User: The target is a pyridoxamine 5'-phosphate oxidase family protein from a Chloroflexota bacterium, and the binder is an antibody Fv with a heavy chain (HC) and a light chain (LC).
Target: MSNRLATAKNIWVATVRPDGRPHLAPVWFVTANGHWYFVTDPKSVKARNLHSNSRMALSLEDGNDPLVVEGEASPVQPSVEVIRLFKEKYDWDITTDTQYSKVYEVRVSRHLMGKE
Starting Fv: VH: EVQLQESGPSLVKPSQTLSLTCSVTGVKISNQSVNWIRKFPGNKFEYMGYISSFANLYYNPSLKSRISFTRDTSKNQFYLKLNSVTTEDTATYYCAIPRQAIWGAGTTVTVSS VL: DVVMTQSPVSLPVSLGDQASISCRSSQSLSESDFYNNLHWFLQKPGQSPKLLIYKAQNLFSGVPDRFSGSGSGTDFTFKISRVEAEDLGVYFCFQTAFSGYTFGGGTKLEIK

Predicted starting complex, target first:
Amino acid sequence: MSNRLATAKNIWVATVRPDGRPHLAPVWFVTANGHWYFVTDPKSVKARNLHSNSRMALSLEDGNDPLVVEGEASPVQPSVEVIRLFKEKYDWDITTDTQYSKVYEVRVSRHLMGKE
Amino acid sequence: EVQLQESGPSLVKPSQTLSLTCSVTGVKISNQSVNWIRKFPGNKFEYMGYISSFANLYYNPSLKSRISFTRDTSKNQFYLKLNSVTTEDTATYYCAIPRQAIWGAGTTVTVSS
Amino acid sequence: DVVMTQSPVSLPVSLGDQASISCRSSQSLSESDFYNNLHWFLQKPGQSPKLLIYKAQNLFSGVPDRFSGSGSGTDFTFKISRVEAEDLGVYFCFQTAFSGYTFGGGTKLEIK
């Protein structure tokens, strides 16, 4: 069984603005030990939304083979394994990126659609 | 090896539009965000903004009414336009790719009548 | 805008000396209790800026270990333990903690 999470380029991340309006944006991601990780600009709309409301949802891109989960995103210092996975998947050393510097760990609470 | 090269006119007259190109080799720009930065005479740097790998935009509020960023992924190029230039826009203009920790060498633009 | 105040403006040294550069921000650059979004780069005449230290204290790949960074919040220091001829140029700090990233005014490292 191929691990589509290792090869999928993007996820779409749904967050909620302070006034309740939805926001949806794509990010690069990795998964490790049952958690999802993405990195964003600390001043992005999604980062500001998650500061006020950590609840979120994410989805892979293909609606014909969907994967949709709900969870909570918390800022973390990435482990060596997470750093390695981003380097492997995207040729990207996330530790030296001065713009995309905020790492989120998503702890999944529900699988809404699809299988990994 | 990843390389960035800025290009465009070295002299622009006041009130005209400055157009610059950042040409990228060694990576596909569909996977990159680009920052635009300029350096004024006297070593003063100003961050102009970015265009992300997903084509999201940020413009420095001081420039927002005059500036736009675009890209052409088929040519592997990023573009900057700055409208209604004045002599205060005289600077060396840089593009930089954060995920590669690399800047271009810069292109110097003089705004003079 | 976050004001970055860098000192000294000019730093004359002899080869082998220690060099120390200060960068102060008008607002805290701390991020989520983990790190500070303050960075140091060098620009030599006619060359691209080159990143040296990221997130206040971390040495960029390929940068000699005679370079170091320290500090947190609003006060940051960059040091060269033994200046070599290749280190001459203008050093800048910059912050990425806030939209509209801002830069220090530069410190020219030059031979006495």
How does this design sit?

Advisor: Every structure and binding outcome here comes from computation; none was measured. Residues are numbered sequentially along each chain. In the model, the HC covers target residues P26, V27 and W28 with F54, and reaches W28 and W92 with R99. The LC covers target T95 to T98 with Y54, F60, H39 and T96, while F34 lies on target P75, V76 and Q77. LC E31 forms a salt bridge with target K102. Each trial is compared with the best design so far, the baseline.

User: Trial 1 is R to K at position 99 of the HC. What does that residue do?

Advisor: R99, in the third HC loop, lies against target W28 and W92. With K99 the design is less likely to bind, by the model, so the baseline stays. The variant's position is too uncertain to read contacts from. Lysine keeps the positive charge but lacks arginine's broad, flat end, which may suit tryptophan better.

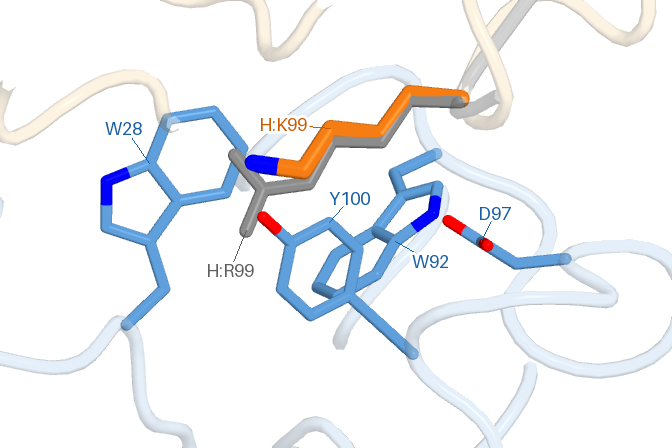
HC R99K near target W28, W92, D97 and Y100, with the old side chain gray, the new one orange and the target blue. These views use one predicted model apiece and draw its polar contacts as dashes; a bond that most other predictions lack is treated as absent in the text.

User: Trial 2 pairs N to F at HC position 31 with H to Y at LC position 39. What is at stake?

Advisor: N31, in the first HC loop, hydrogen-bonds to target K9 and touches W28. H39, in the first LC loop, rests on target T98. The pair is inferior by the score and isn't kept. No reliable pose emerges, so the contacts don't explain the result, and neither change can be singled out.

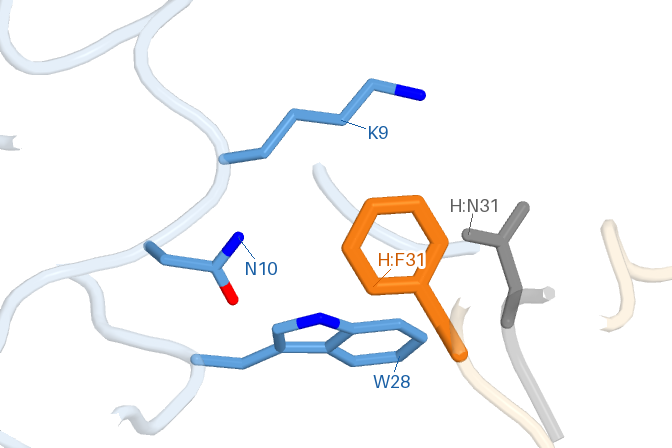
HC N31F beside target K9, N10 and W28.

User: Trial 3 makes one change, N to V at HC position 31. Does a smaller nonpolar residue fit?

Advisor: The same K9 bond and W28 contact are at risk. Predicted binding is reduced, and N31 remains. The variant's placement is unreliable, but valine's side chain cannot hydrogen-bond to the target's lysine, which is a plausible reason.

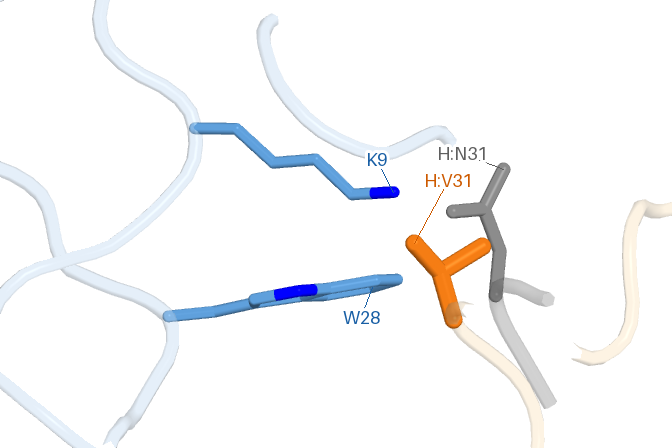
HC N31V, laid onto the earlier design's pose, with target K9 and W28.

User: Trial 4 combines two LC changes, N to D at position 37 and F to I at position 60. Where are they?

Advisor: N37, in the first LC loop, only grazes target P42 and S101. F60, in the second, lies on target T96. The double variant is expected to reduce affinity, so the baseline holds. Its pose is uncertain, and the trial can't say which change matters.

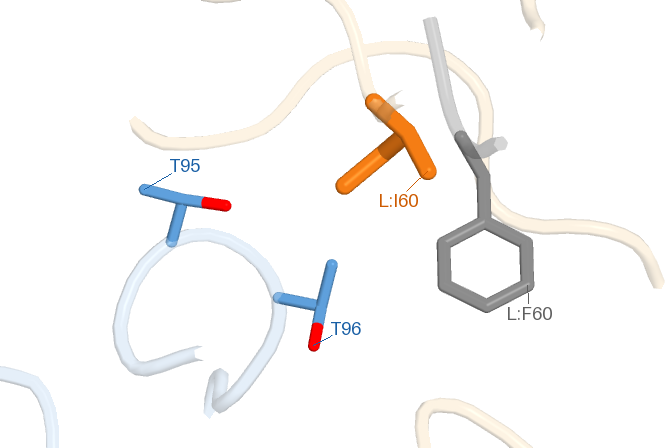
LC F60I near target T95 and T96.

User: Trial 5 also changes the LC twice: F to H at position 34 and S to A at position 99. What do those residues touch?

Advisor: F34 covers target P75, V76 and Q77, and S99, in the third LC loop, sits against target K43. Together the changes make the design less likely to bind, by the model, and both are dropped. Without a dependable pose, the cause stays open.

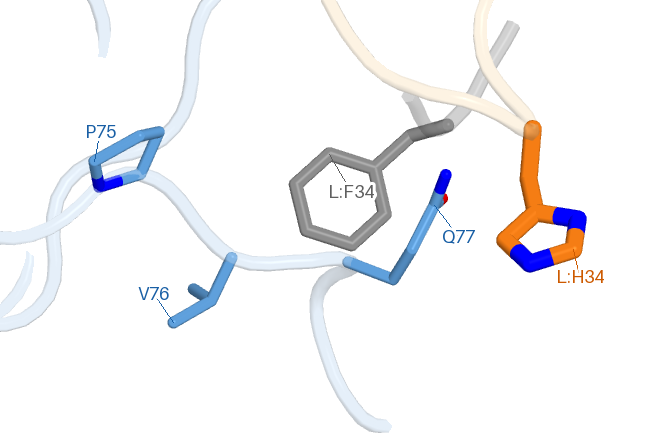
LC F34H facing target P75, V76 and Q77.

User: Trial 6 is S to M at position 53 of the HC. What does the serine contribute?

Advisor: S53, in the second HC loop, has no steady contact with the target. The variant is superior by the score, and M53 joins the baseline. The methionine now lies against target W28, probably because its longer, nonpolar side chain offers the tryptophan more surface. The modelled salt bridge from LC E31 to target K102 disappears, so the gain isn't free of losses.

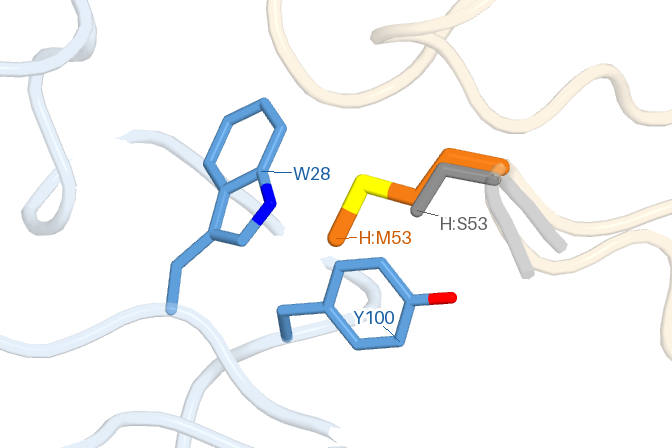
HC S53M with target W28 and Y100.

User: Trial 7 puts in two aspartates: N to D at HC position 31 and S to D at LC position 32. What surrounds them?

Advisor: HC N31 bonds to target K9 and touches W28, while LC S32, in the first LC loop, only brushes target P75 and K102. Predicted binding is improved, and both changes carry forward. HC D31 forms a salt bridge with K9 and keeps W28; LC D32 forms one with K102 and rests on P75. The LC E31 salt bridge to K102 also returns. Opposite charges plausibly help at both sites, though their shares can't be separated.

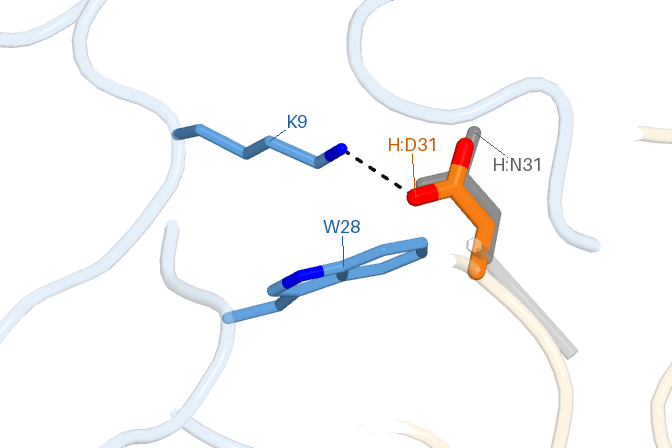
HC N31D near target K9 and W28.

User: Trial 8 returns to HC position 99, with R to Y. What does the arginine hold in this baseline?

Advisor: It lies on target W28 and W92 and forms a salt bridge with target D97. With tyrosine, the design is much less likely to bind, by the model, and R99 stays. Y99 still meets W92 and D97, and its side chain bonds to the backbone of target D91 and D93, but it loses W28 and the salt bridge. Tyrosine has no positive charge to offer D97, a likely part of the loss.

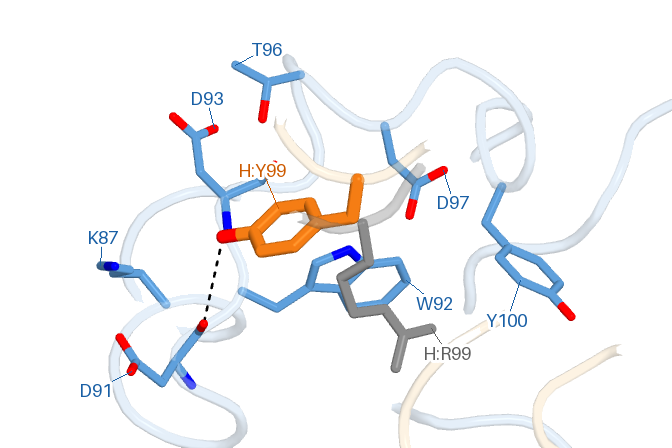
HC R99Y among target K87, D91, W92, D93, T96, D97 and Y100.

User: Trial 9 places leucine at two LC positions, Y to L at 35 and S to L at 99. What do the old residues do?

Advisor: Y35's side chain bonds to the backbone of target S101, and S99 sits on target K43. The pair is inferior by the score, so neither is adopted. L35 still touches S101 but its side chain can't hydrogen-bond, a possible reason; L99 stays on K43. HC R99 also loses its salt bridge with target D97, so the blame can't be assigned.

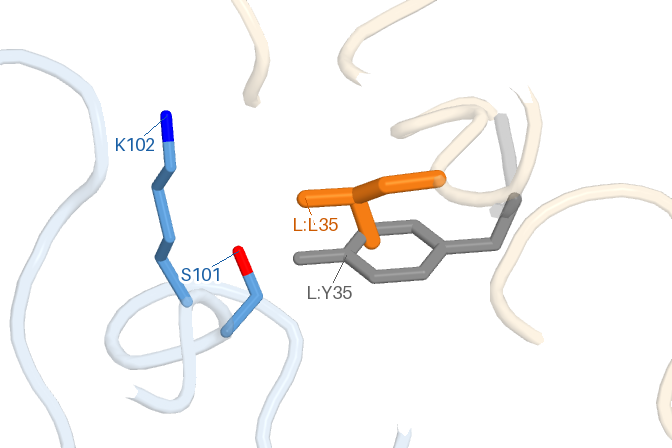
LC Y35L beside target S101 and K102.

User: Trial 10 is S to D at position 52 of the HC. What is nearby?

Advisor: S52, in the second HC loop, barely meets target Y100. The change is expected to enhance affinity, and D52 enters the baseline. It hydrogen-bonds to Y100, a reasonable match between an acidic side chain and a tyrosine hydroxyl. Nearby, HC Y50 now lies on target Q99, M53 also reaches Y100, and F54 also reaches W28. HC R99 gives up its salt bridge with D97.

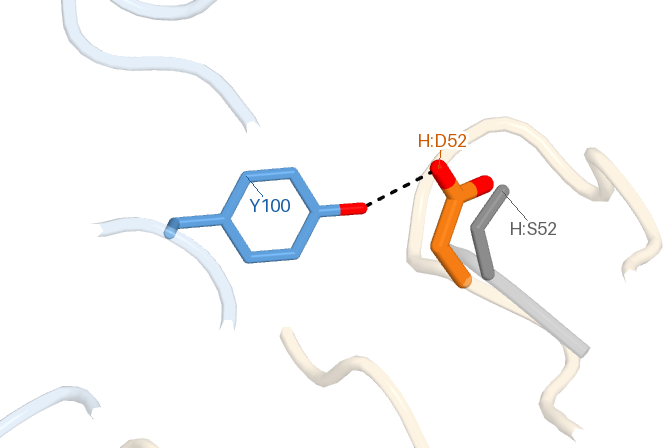
HC S52D facing target Y100.

User: Trial 11 changes two neighbors in the third HC loop, R to G at position 99 and Q to F at position 100. What do they contact?

Advisor: R99 covers target W28 and W92, and its side chain bonds to the backbone of target Y90. Q100 has no steady contact. Predicted binding is strongly reduced, and the baseline is unchanged. The pose is unreliable, but glycine has no side chain to replace arginine's contacts, which may account for some of the drop.

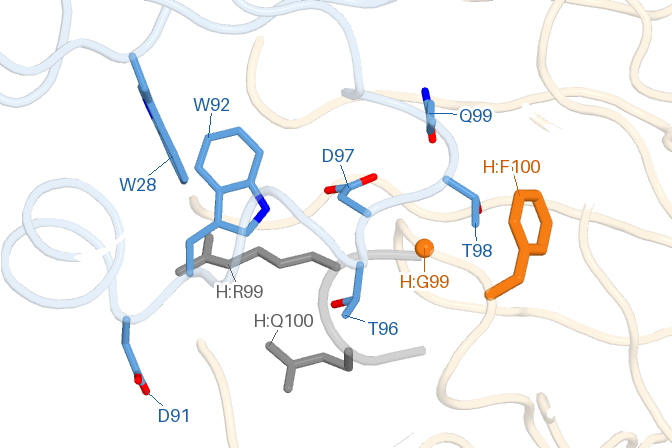
HC R99G and Q100F, laid onto the earlier design's pose, with target W28, D91, W92, D97 and nearby residues.

User: Trial 12 joins P to S at HC position 98 with R to G at 99. What does P98 add?

Advisor: P98 rests on target Q99, next to R99's contacts with W28, W92 and Y90. The double variant is less likely to bind, by the model, and is set aside. S98 has no steady contact, and G99 keeps only a bond from its own backbone to target T98. The lost side-chain contacts fit the result, without showing which change costs more.

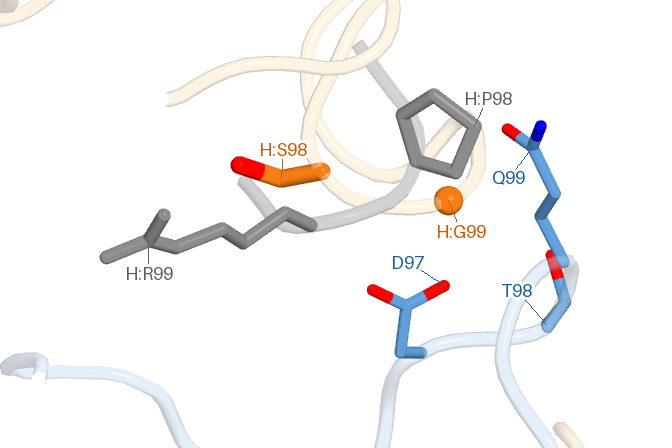
HC P98S and R99G near target D97, T98 and Q99, with the old binder laid onto the new pose.

User: Trial 13 pairs F to V at HC position 54 with Y to H at LC position 54. What do these two cover?

Advisor: HC F54 covers target P26, V27 and W28; LC Y54, a framework residue, lies on target T95 and T96. The pair is far inferior by the score and goes no further. HC V54 reaches only P26, while LC H54 stays on T96 and its side chain bonds to T95's backbone. Valine's smaller surface may contribute, but the LC change could too.

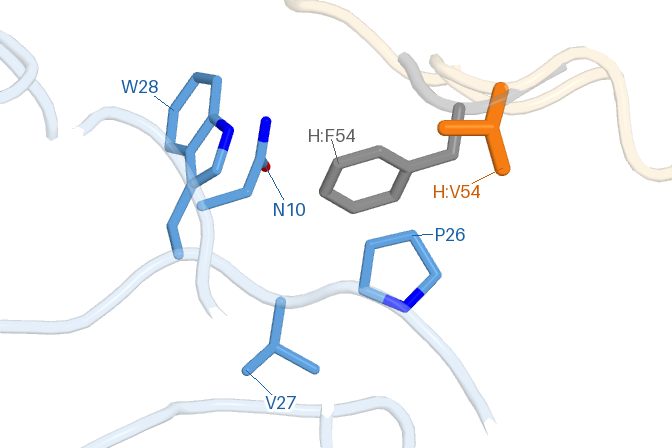
HC F54V with target N10, P26, V27 and W28.

User: Trial 14 tests R to V at HC position 99, alone. What could valine keep?

Advisor: The arginine's contacts are still W28, W92 and the backbone of Y90. The change is expected to reduce affinity greatly, so R99 stays. V99 touches only W92, being shorter and uncharged. Bonds elsewhere vanish too, including HC N35 to target Q99 and LC Y35 to S101.

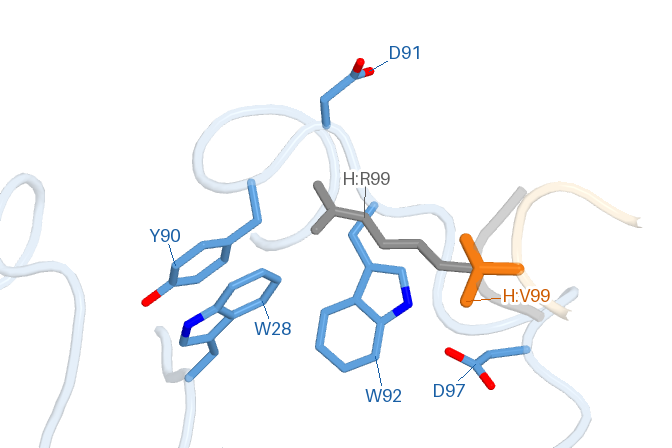
HC R99V near target W28, Y90, D91, W92 and D97.

User: Trial 15 changes Y to L at HC position 50 and Y to P at LC position 54. What is there now?

Advisor: HC Y50 lies on target Q99, and LC Y54 on T95 and T96. By the model, the double variant is much less likely to bind, and the baseline holds. HC L50 barely meets Q99, LC P54 keeps only T96, and HC D52 loses its bond to Y100. Losing two aromatic side chains may hurt, but the trial doesn't separate them.

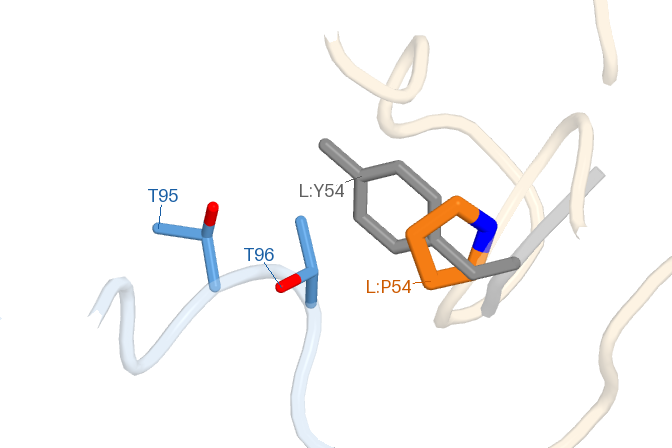
LC Y54P beside target T95 and T96.

User: Trial 16 has two LC changes, F to G at position 34 and A to L at position 97. What does each old residue touch?

Advisor: F34 covers target P75, V76 and Q77, with a backbone bond to Q77; A97, in the third LC loop, barely meets K43. Predicted binding is essentially unchanged, so the baseline is retained. G34 only grazes Q77, but L97 lies on P42 and LC D33 gains a backbone bond to Q77. These new contacts may offset the loss.

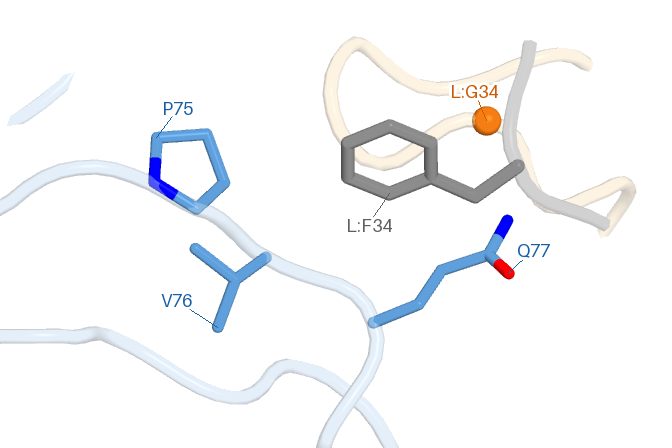
LC F34G near target P75, V76 and Q77.

User: Which design comes out best overall?

Advisor: The one from trial 10, carrying D31, D52 and M53 in the HC and D32 in the LC. It is far superior to the start by the score, though its modelled interface is only moderately certain.
Best Fv: VH: EVQLQESGPSLVKPSQTLSLTCSVTGVKISDQSVNWIRKFPGNKFEYMGYIDMFANLYYNPSLKSRISFTRDTSKNQFYLKLNSVTTEDTATYYCAIPRQAIWGAGTTVTVSS VL: DVVMTQSPVSLPVSLGDQASISCRSSQSLSEDDFYNNLHWFLQKPGQSPKLLIYKAQNLFSGVPDRFSGSGSGTDFTFKISRVEAEDLGVYFCFQTAFSGYTFGGGTKLEIK

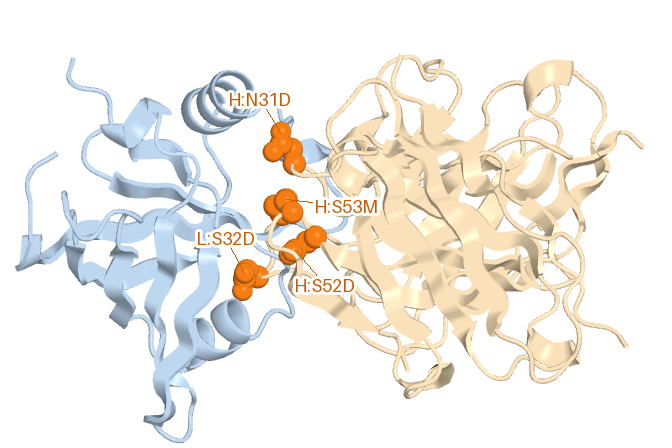
The whole complex, target pale blue and binder pale orange, with the changed side chains as orange spheres.

User: So what does this target want from a binder?

Advisor: The predictions favor acidic side chains opposite the target's lysines: HC D31 at K9, and LC D32 with E31 at K102. Phenylalanine or valine at HC 31 is best avoided. They also favor HC D52 beside Y100 and a long nonpolar side chain at HC 53 over W28.

HC R99 is the clearest residue to keep. Lysine, tyrosine and valine each fare worse alone, and both pairs containing glycine do too, so neither charge nor an aromatic ring alone seems enough against W28 and W92.

Other lessons are tentative because changes came together. Keeping large aromatics at HC 54, HC 50 and LC 54 looks prudent, as does keeping LC Y35 for its bond at S101. LC F34 looks more negotiable: glycine there, paired with L97, costs nothing overall, while histidine, paired with A99, does worse.